Engineer: The target is Protein C10, with this sequence: MASASAQPAALSAEQAKVVLAEVIQAFSAPENAVRMDEARDNACNDMGKMLQFVLPVATQIQQEVIKAYGFSCDGEGVLKFARLVKSYEAQDPEIASLSGKLKALFLPPMTLPRPCVPEDNKCACG

The starting minibinder is: GGFLETLIRILIEALRPATREARRRVVEEEARREFASEERRELAVDFLDLLQPNFDAYIKANGPEPPPNNQ

Modelled complex:
Amino acid sequence: MASASAQPAALSAEQAKVVLAEVIQAFSAPENAVRMDEARDNACNDMGKMLQFVLPVATQIQQEVIKAYGFSCDGEGVLKFARLVKSYEAQDPEIASLSGKLKALFLPPMTLPRPCVPEDNKCACG
Amino acid sequence: GGFLETLIRILIEALRPATREARRRVVEEEARREFASEERRELAVDFLDLLQPNFDAYIKANGPEPPPNNQ
């Protein structure tokens, strides 16, 4: 009984695109968008705070989608999904595009668009 | 969440080095200490590799600190 070596999912490139699209859509849901906006505001463009506040929220949103495909409900599942997607990126430009979209939603510290009015450009992180 | 919380702490420590090699060494050393599983240690390094462009962009945007002098 070797459950430790079981792969959570053998997703095809087509299935990976479906899952990526579902994850990206989940970030657009109003409750998740609010959670992400609050986390980004708390991070104040500081990478350490982005890791502390944004990454857990983004990971939680992603986990809820990918757990239906056999991935674990913690950081292992998200990382294994990222590894799977990376394995297709070189071969499939559509997967590379979707992957970049997902990364922009929760990874970039300074390139993320700010929908807020830039009237107070100084982020007082404190 | 214990795996994710630990990984985040490791990644925060990886923010100080200015080079990808130094960040990878930090993550490898910390993951060896924190995770007994080779799979979890490998995943931690893989996740850092995904973040390396973001760490590079962060350093460029914020002005990198001088190279570490802990030799």
């Amino acid at each position: 009984m070797a459950s430790a070596s079981a792969q959570p999912a053998a997703l095809s490139a087509e299935q990976a695109k479906v899952v990526l699209a579902e994850v990206i859509q989940a970030f657009s849901a109003p409750e998740n968008a609010v959670r992400m906006d609050e986390a980004r505001d708390n991070a104040c463009n500081d990478m350490g705070k982005m890791l502390q506040f944004v990454l857990p929220v983004a990971t939680q949103i992603q986990q809820e989608v990918i757990k239906a495909y056999g991935f674990s409900c913690d950081g292992e599942g998200v990382l294994k999904f990222a590894r799977l997607v990376k394995s297709y990126e070189a071969q499939d430009p559509e997967i590379a595009s979707l992957s970049g979209k997902l990364k922009a939603l929760f990874l970039p510290p300074m390139t993320l668009p700010r929908p807020c009015v830039p009237e107070d450009n100084k982020c007082a992180c404190g | 969440g214990g795996f994710l919380e630990t990984l985040i702490r490791i990644l925060i420590e990886a923010l100080r080095p200015a080079t990808r090699e130094a960040r990878r060494r930090v993550v490898e050393e910390e993951a060896r200490r924190e995770f007994a599983s080779e799979e979890r240690r490998e995943l931690a390094v893989d996740f850092l590799d995904l973040l390396q462009p973001n760490f590079d962009a962060y350093i460029k945007a914020n002005g990198p600190e001088p190279p570490p002098n802990n030799q």

Analyst: All structures and binding outcomes here are computed predictions, not laboratory measurements.

Engineer: What happens to affinity when Ala57→Glu is introduced into the binder?

Analyst: Predicted affinity holds steady. Position 57 is on helix 3, and neither side chain keeps a contact with the target. The starting design remains our reference, the best so far.

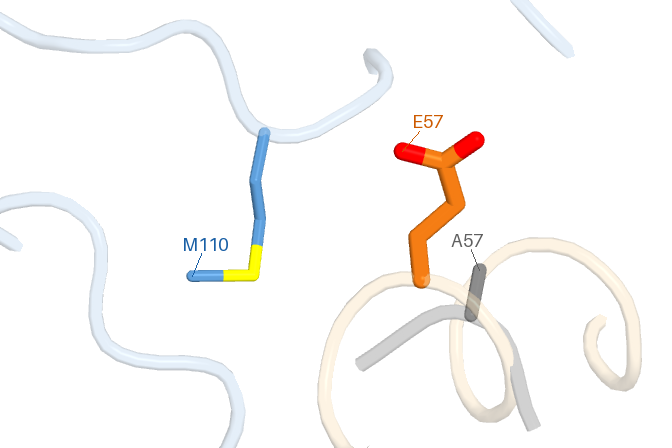
Ala57→Glu near target Met110, with the old side chain gray, the new one orange and target residues blue. Dashes in these pictures mark polar contacts in a single prediction; some don't hold up in repeat predictions, and the text doesn't count them.

Engineer: True or false: Tyr58→Trp/Glu65→Tyr strengthens binding.

Analyst: True, predicted binding improves, and this variant becomes the reference. On helix 3, Trp58 keeps tyrosine's contact with target Met47 and also reaches Met110. In the binder's loop, Glu65 had no lasting partner, whereas Tyr65 hydrogen-bonds to target Asp46 and rests against it and Gly48. Either change could account for the gain.

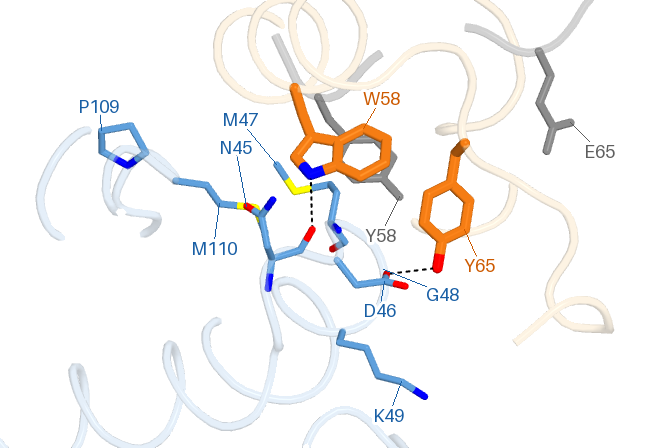
Tyr58→Trp/Glu65→Tyr with target Asp46, Met47, Gly48 and Met110.

Engineer: Would you expect Arg40→Met to destabilise the complex?

Analyst: Yes, the complex is predicted to be less stable. Arg40, on helix 3, forms a salt bridge with target Glu76. Uncharged methionine only grazes that residue, and binder Phe3 loses touch with it too. The carboxylate probably needs a polar partner.

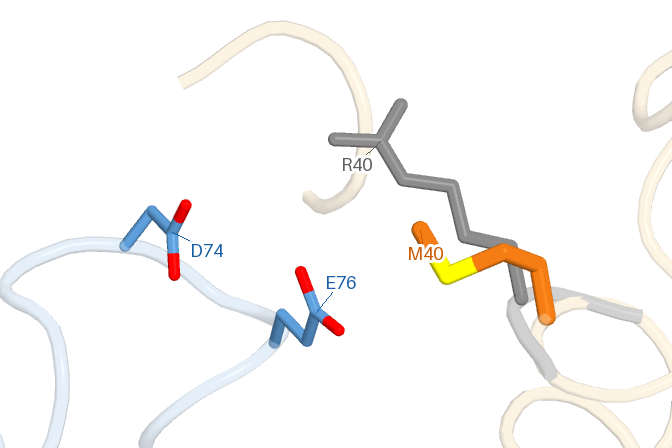
Arg40→Met with target Asp74 and Glu76.

Engineer: How would you describe the impact of Leu15→Ala/Phe47→Tyr?

Analyst: Negative, by prediction. On helix 1, Leu15 touches target Met47 and Leu51, but alanine reaches only Met47. On helix 3, Tyr47 keeps phenylalanine's contacts with target Leu55 and Leu79 but loses Phe106. Reduced packing or a hydroxyl in nonpolar surroundings could be responsible.

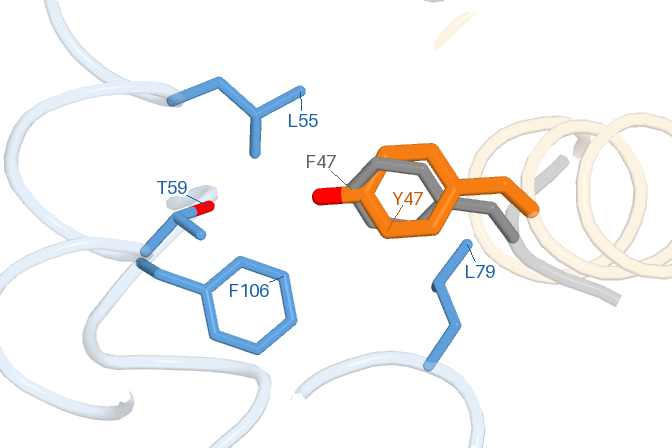
Phe47→Tyr with target Leu55, Thr59, Leu79 and Phe106.

Engineer: Is Trp58→Met predicted to strengthen or weaken binding?

Analyst: Neither; predicted binding stays about the same. Methionine lies against target Met47 and Met110 just as tryptophan does, so a flexible hydrophobic chain seems able to replace the ring. The reference keeps Trp58.

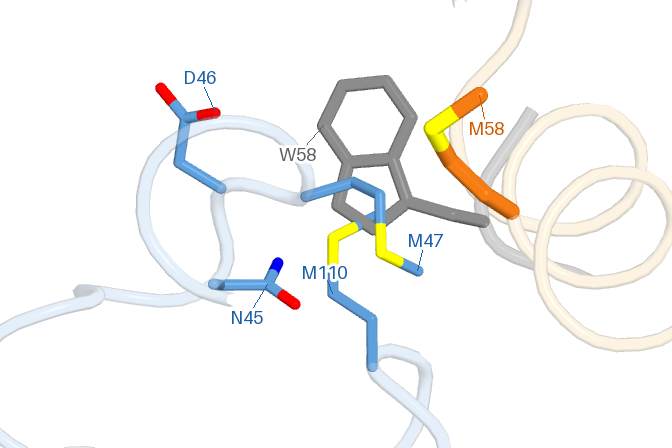
Trp58→Met with target Asn45, Asp46, Met47 and Met110.

Engineer: Does Leu50→Phe/Phe55→Met make a better or a worse binder?

Analyst: Neither; it is predicted to be comparable, so the reference stands. Both positions are on helix 3. Phe50 keeps leucine's contact with target Lys103 and adds Leu107, while Met55 only brushes target Met47 and Leu51, where phenylalanine sat snugly. A gain and a loss may cancel.

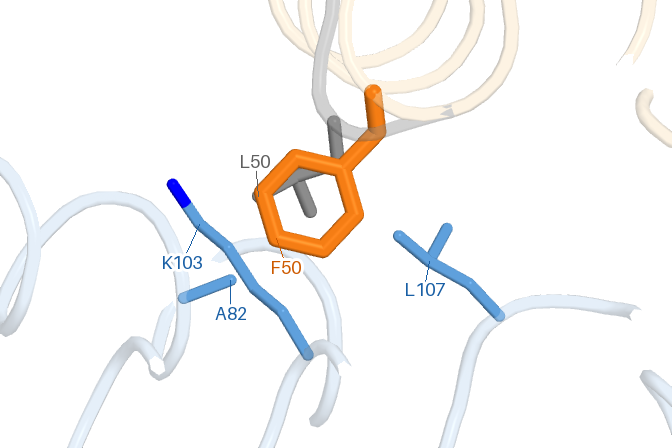
Leu50→Phe with target Ala82, Lys103 and Leu107.

Engineer: What happens to affinity with Phe47→Ala?

Analyst: Predicted affinity rises, and this is the new reference. Phenylalanine touched target Leu55, Leu79 and Phe106, while alanine retains only Leu79, so the contacts don't explain the gain. Possibly removing the bulky ring lets the surrounding surfaces fit together more easily.

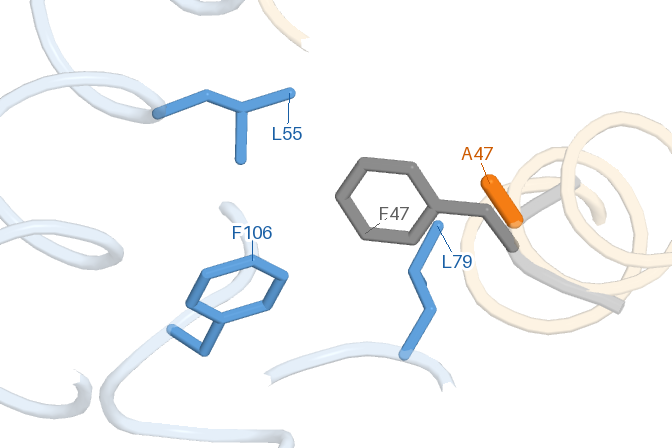
Phe47→Ala with target Leu55, Leu79 and Phe106.

Engineer: True or false: Ala57→Ile/Trp58→Ser strengthens binding.

Analyst: False; predicted binding gets weaker. In the current reference, Trp58 rests on target Met47 and hydrogen-bonds to the side chain and backbone of Asn45. Serine touches target Met47 and Met110 but makes neither bond, although binder Asn62 picks up the backbone one. Ile57 adds only a glancing contact with target Met110. Losing tryptophan is a plausible cause, but it isn't isolated here.

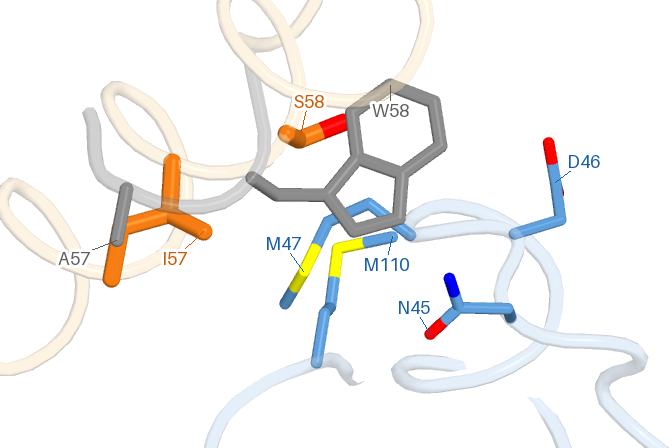
Ala57→Ile/Trp58→Ser with target Asn45, Asp46, Met47 and Met110.

Engineer: Would you expect Gly1→Pro/Tyr65→Lys to destabilise the complex?

Analyst: Yes, the modelled complex is destabilised. Lys65 gives up tyrosine's hydrogen bond and packing with target Asp46, finding no steady partner despite its complementary charge. Binder Trp58 also loses its bond to the backbone of target Asn45. At the binder's tip, proline drops glycine's faint contact with target Asp74.

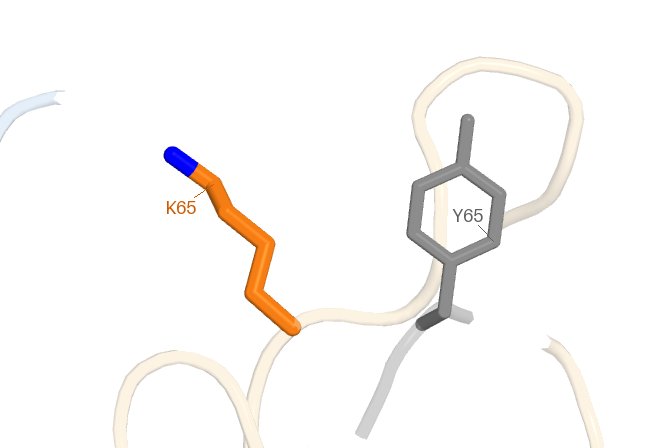
Tyr65→Lys, with the old binder laid onto the new pose and no target residue near enough to draw.

Engineer: How would you describe the impact of Arg40→Gln/Glu42→Gln?

Analyst: Negligible, by prediction, so neither change is kept. Gln40 replaces the salt bridge to target Glu76 with a hydrogen bond and stays packed against it. Given the methionine result, this suggests that a polar partner can suffice without a charge. Nearby on helix 3, either residue at 42 only skims target Arg83.

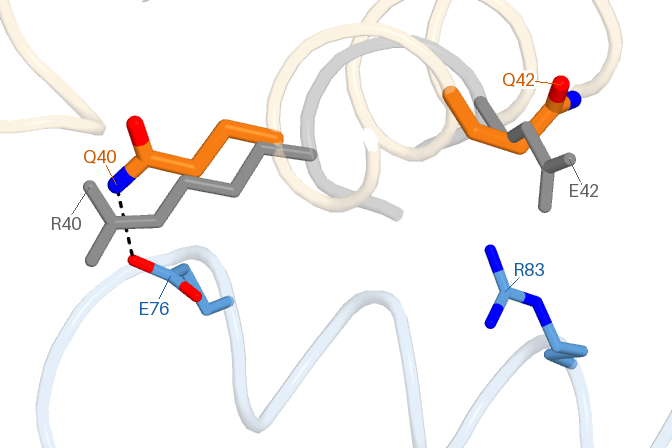
Arg40→Gln/Glu42→Gln with target Glu76 and Arg83.

Engineer: Is Leu7→Pro/Asp46→Glu predicted to strengthen or weaken binding?

Analyst: It is predicted to weaken it greatly. On binder helix 3, Glu46 preserves aspartate's salt bridge to target Arg83. Pro7 loses a marginal contact with target Leu79, and binder Arg40 stops packing against target Glu76. Those losses seem modest for such a drop. Proline lacks the backbone hydrogen that helices rely on, so it may distort helix 1.

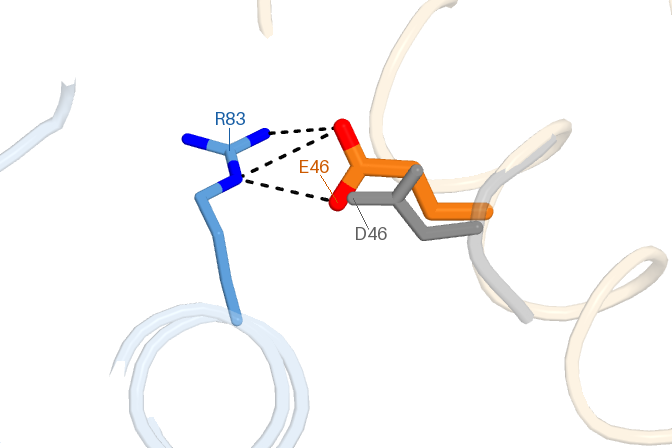
Binder Asp46→Glu with target Arg83.

Engineer: Does Leu4→Thr/Phe55→Met make the binder better or worse?

Analyst: Neither; computed binding stays comparable, and the reference holds. On helix 1, Thr4 trades leucine's packing against target Pro56 and Thr59 for a hydrogen bond to the Gly75 backbone. Met55 again hardly reaches target Met47 and Leu51, while binder Tyr65 gains a bond to the backbone of target Gly48. The polar gains may offset the lost packing.

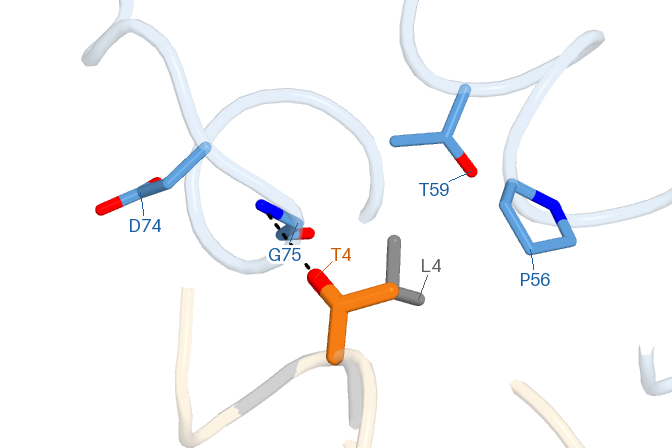
Leu4→Thr with target Pro56, Thr59, Asp74 and Gly75.

Engineer: What happens to affinity with Asn54→Phe/Tyr65→Glu?

Analyst: Predicted affinity falls. On helix 3, Phe54 extends asparagine's contact with target Leu107 to Pro108 and Pro109. However, Glu65 loses tyrosine's hold on target Asp46, and binder Trp58 loses its bond to the backbone of target Asn45. Variants with either charge replacing Tyr65 fare worse, which suggests the tyrosine matters, though each carries another change.

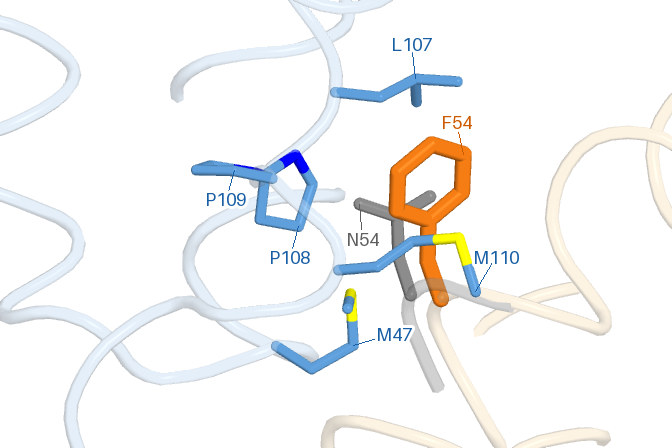
Asn54→Phe with target Met47, Leu107, Pro108, Pro109 and Met110.

Engineer: True or false: Phe3→Tyr/Leu50→Met strengthens binding.

Analyst: True, modelled binding improves, and both changes enter the reference. On helix 1, Tyr3 covers target Gly75, Glu76 and Leu79, as phenylalanine did. Position 50 shifts from target Lys103 to Ala82, and binder Tyr65 gains a hydrogen bond to the backbone of target Gly48. Flexible methionine may suit that small nonpolar spot, but neither change can take the credit alone.

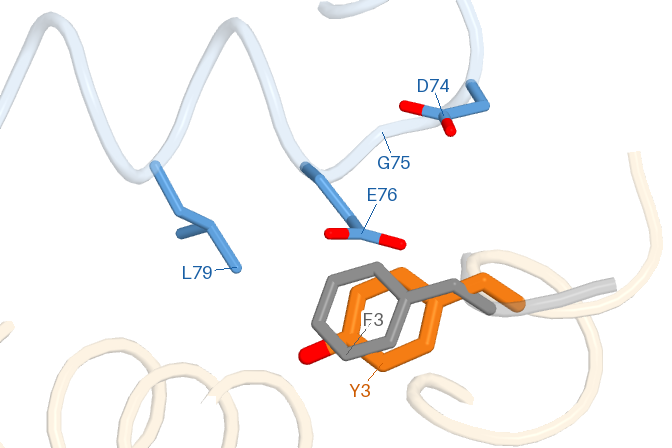
Phe3→Tyr with target Asp74, Gly75, Glu76 and Leu79.

Engineer: Would you expect Leu51→Gly in the binder to destabilise the complex?

Analyst: Yes, severely, according to the prediction. This leucine sits against target Leu107. The glycine variant cannot be placed reliably on the target, so its contacts are uncertain. Glycine removes the hydrophobic side chain and may also loosen helix 3.

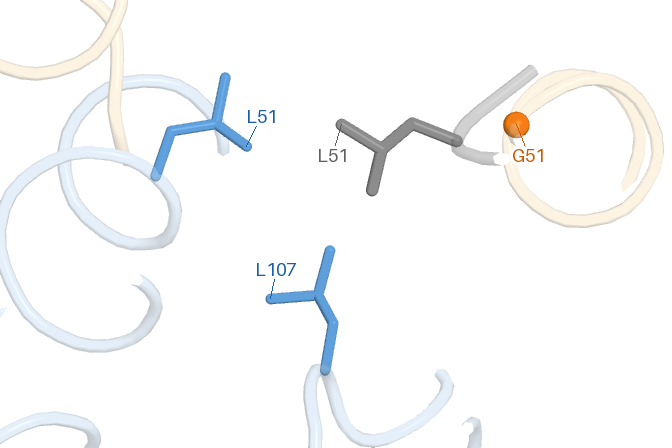
Binder Leu51→Gly laid onto the earlier design's pose, with target Leu51 and Leu107.

Engineer: How would you describe the impact of Glu42→Gln alone?

Analyst: The predicted effect is negligible, and the reference keeps Glu42. Both side chains only graze target Arg83, so this charge appears to contribute little.

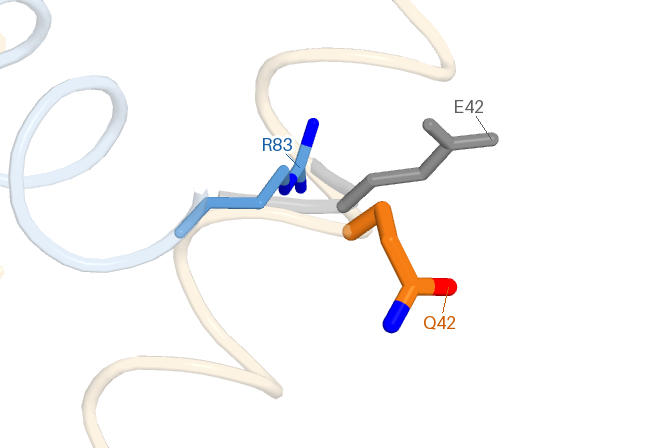
Glu42→Gln with target Arg83.

Engineer: Is Ile8→Thr/Asn54→His predicted to strengthen or weaken binding?

Analyst: It is predicted to weaken it. Ile8, on helix 1, spans target Leu51, Gln52, Leu55 and Pro56, and the smaller, more polar threonine loses the last two. His54 retains target Leu107, adds Met110 and hydrogen-bonds to the Pro108 backbone. Lost hydrophobic coverage may outweigh those additions, although replacing Asn54 could itself carry a cost.

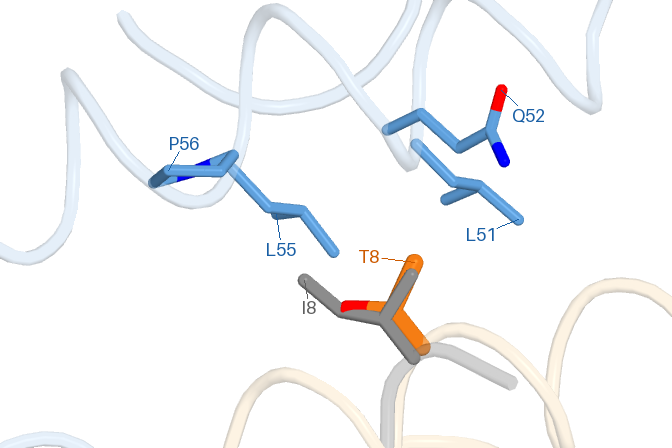
Ile8→Thr with target Leu51, Gln52, Leu55 and Pro56.

Engineer: Does Leu43→Val give a better or a worse binder?

Analyst: A far worse one, by prediction. From helix 3, Leu43 reaches target Glu76, Leu79 and Lys80, while valine touches only Leu79. Binder Tyr3 also loses target Gly75 and Glu76, and a new salt bridge from binder Asp46 to target Lys86 doesn't compensate. Valine is probably too short, and its branching next to the backbone suits helices less well.

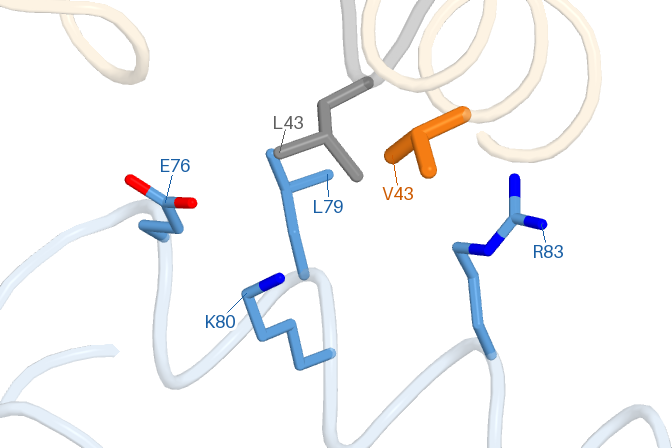
Leu43→Val with target Glu76, Leu79, Lys80 and Arg83.

Engineer: What happens to affinity with Leu11→Pro?

Analyst: Predicted affinity falls sharply. Either residue makes only slight contact with target Leu51, but binder Tyr3 loses target Leu79 and binder Ile8 loses target Gln52. Proline probably disrupts helix 1 and displaces these neighbours.

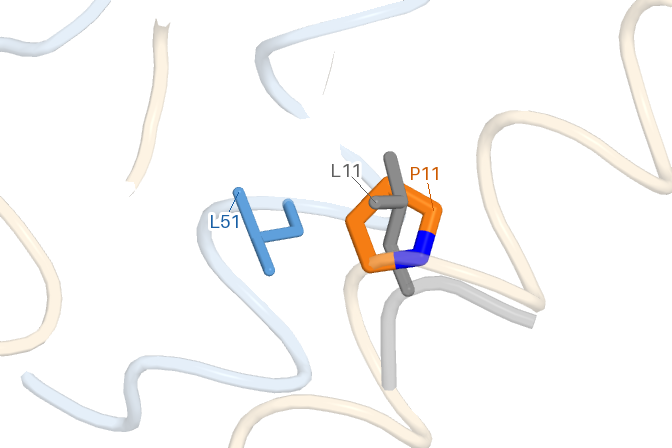
Leu11→Pro with target Leu51.

Engineer: Which design is best overall?

Analyst: The one carrying Phe3→Tyr/Phe47→Ala/Leu50→Met/Tyr58→Trp/Glu65→Tyr. It is predicted to bind far better than the start, with a confidently modelled interface. Its sequence is: GGYLETLIRILIEALRPATREARRRVVEEEARREFASEERRELAVDALDMLQPNFDAWIKANGPYPPPNNQ

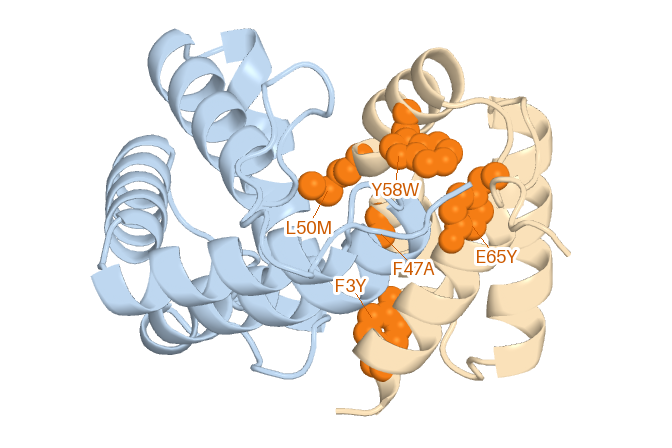
The final complex, with the target pale blue, the binder pale orange and side chains that differ from the start as orange spheres.

Engineer: What does this target want from a binder?

Analyst: The predictions favor hydrophobic contacts from two intact helices. The clearest cases are binder Leu43 against target Glu76, Leu79 and Lys80, and binder Leu51 against target Leu107. At binder position 47, small alanine does better than phenylalanine. Paired changes also point to Ile8 over target Leu55 and Pro56, Tyr3 beside target Leu79, Met50 on target Ala82, and a large hydrophobic residue at 58 against target Met47 and Met110.

Around that core, they favor arginine or glutamine at 40 to engage target Glu76, and probably tyrosine at 65 for target Asp46 and Gly48. An acidic residue at binder position 46 pairs with target Arg83, though no variant tests its removal. Avoid proline within helix 1, shortening the binder's leucines at 43 and 51, a nonpolar residue at 40 and, more tentatively, a charged residue at 65.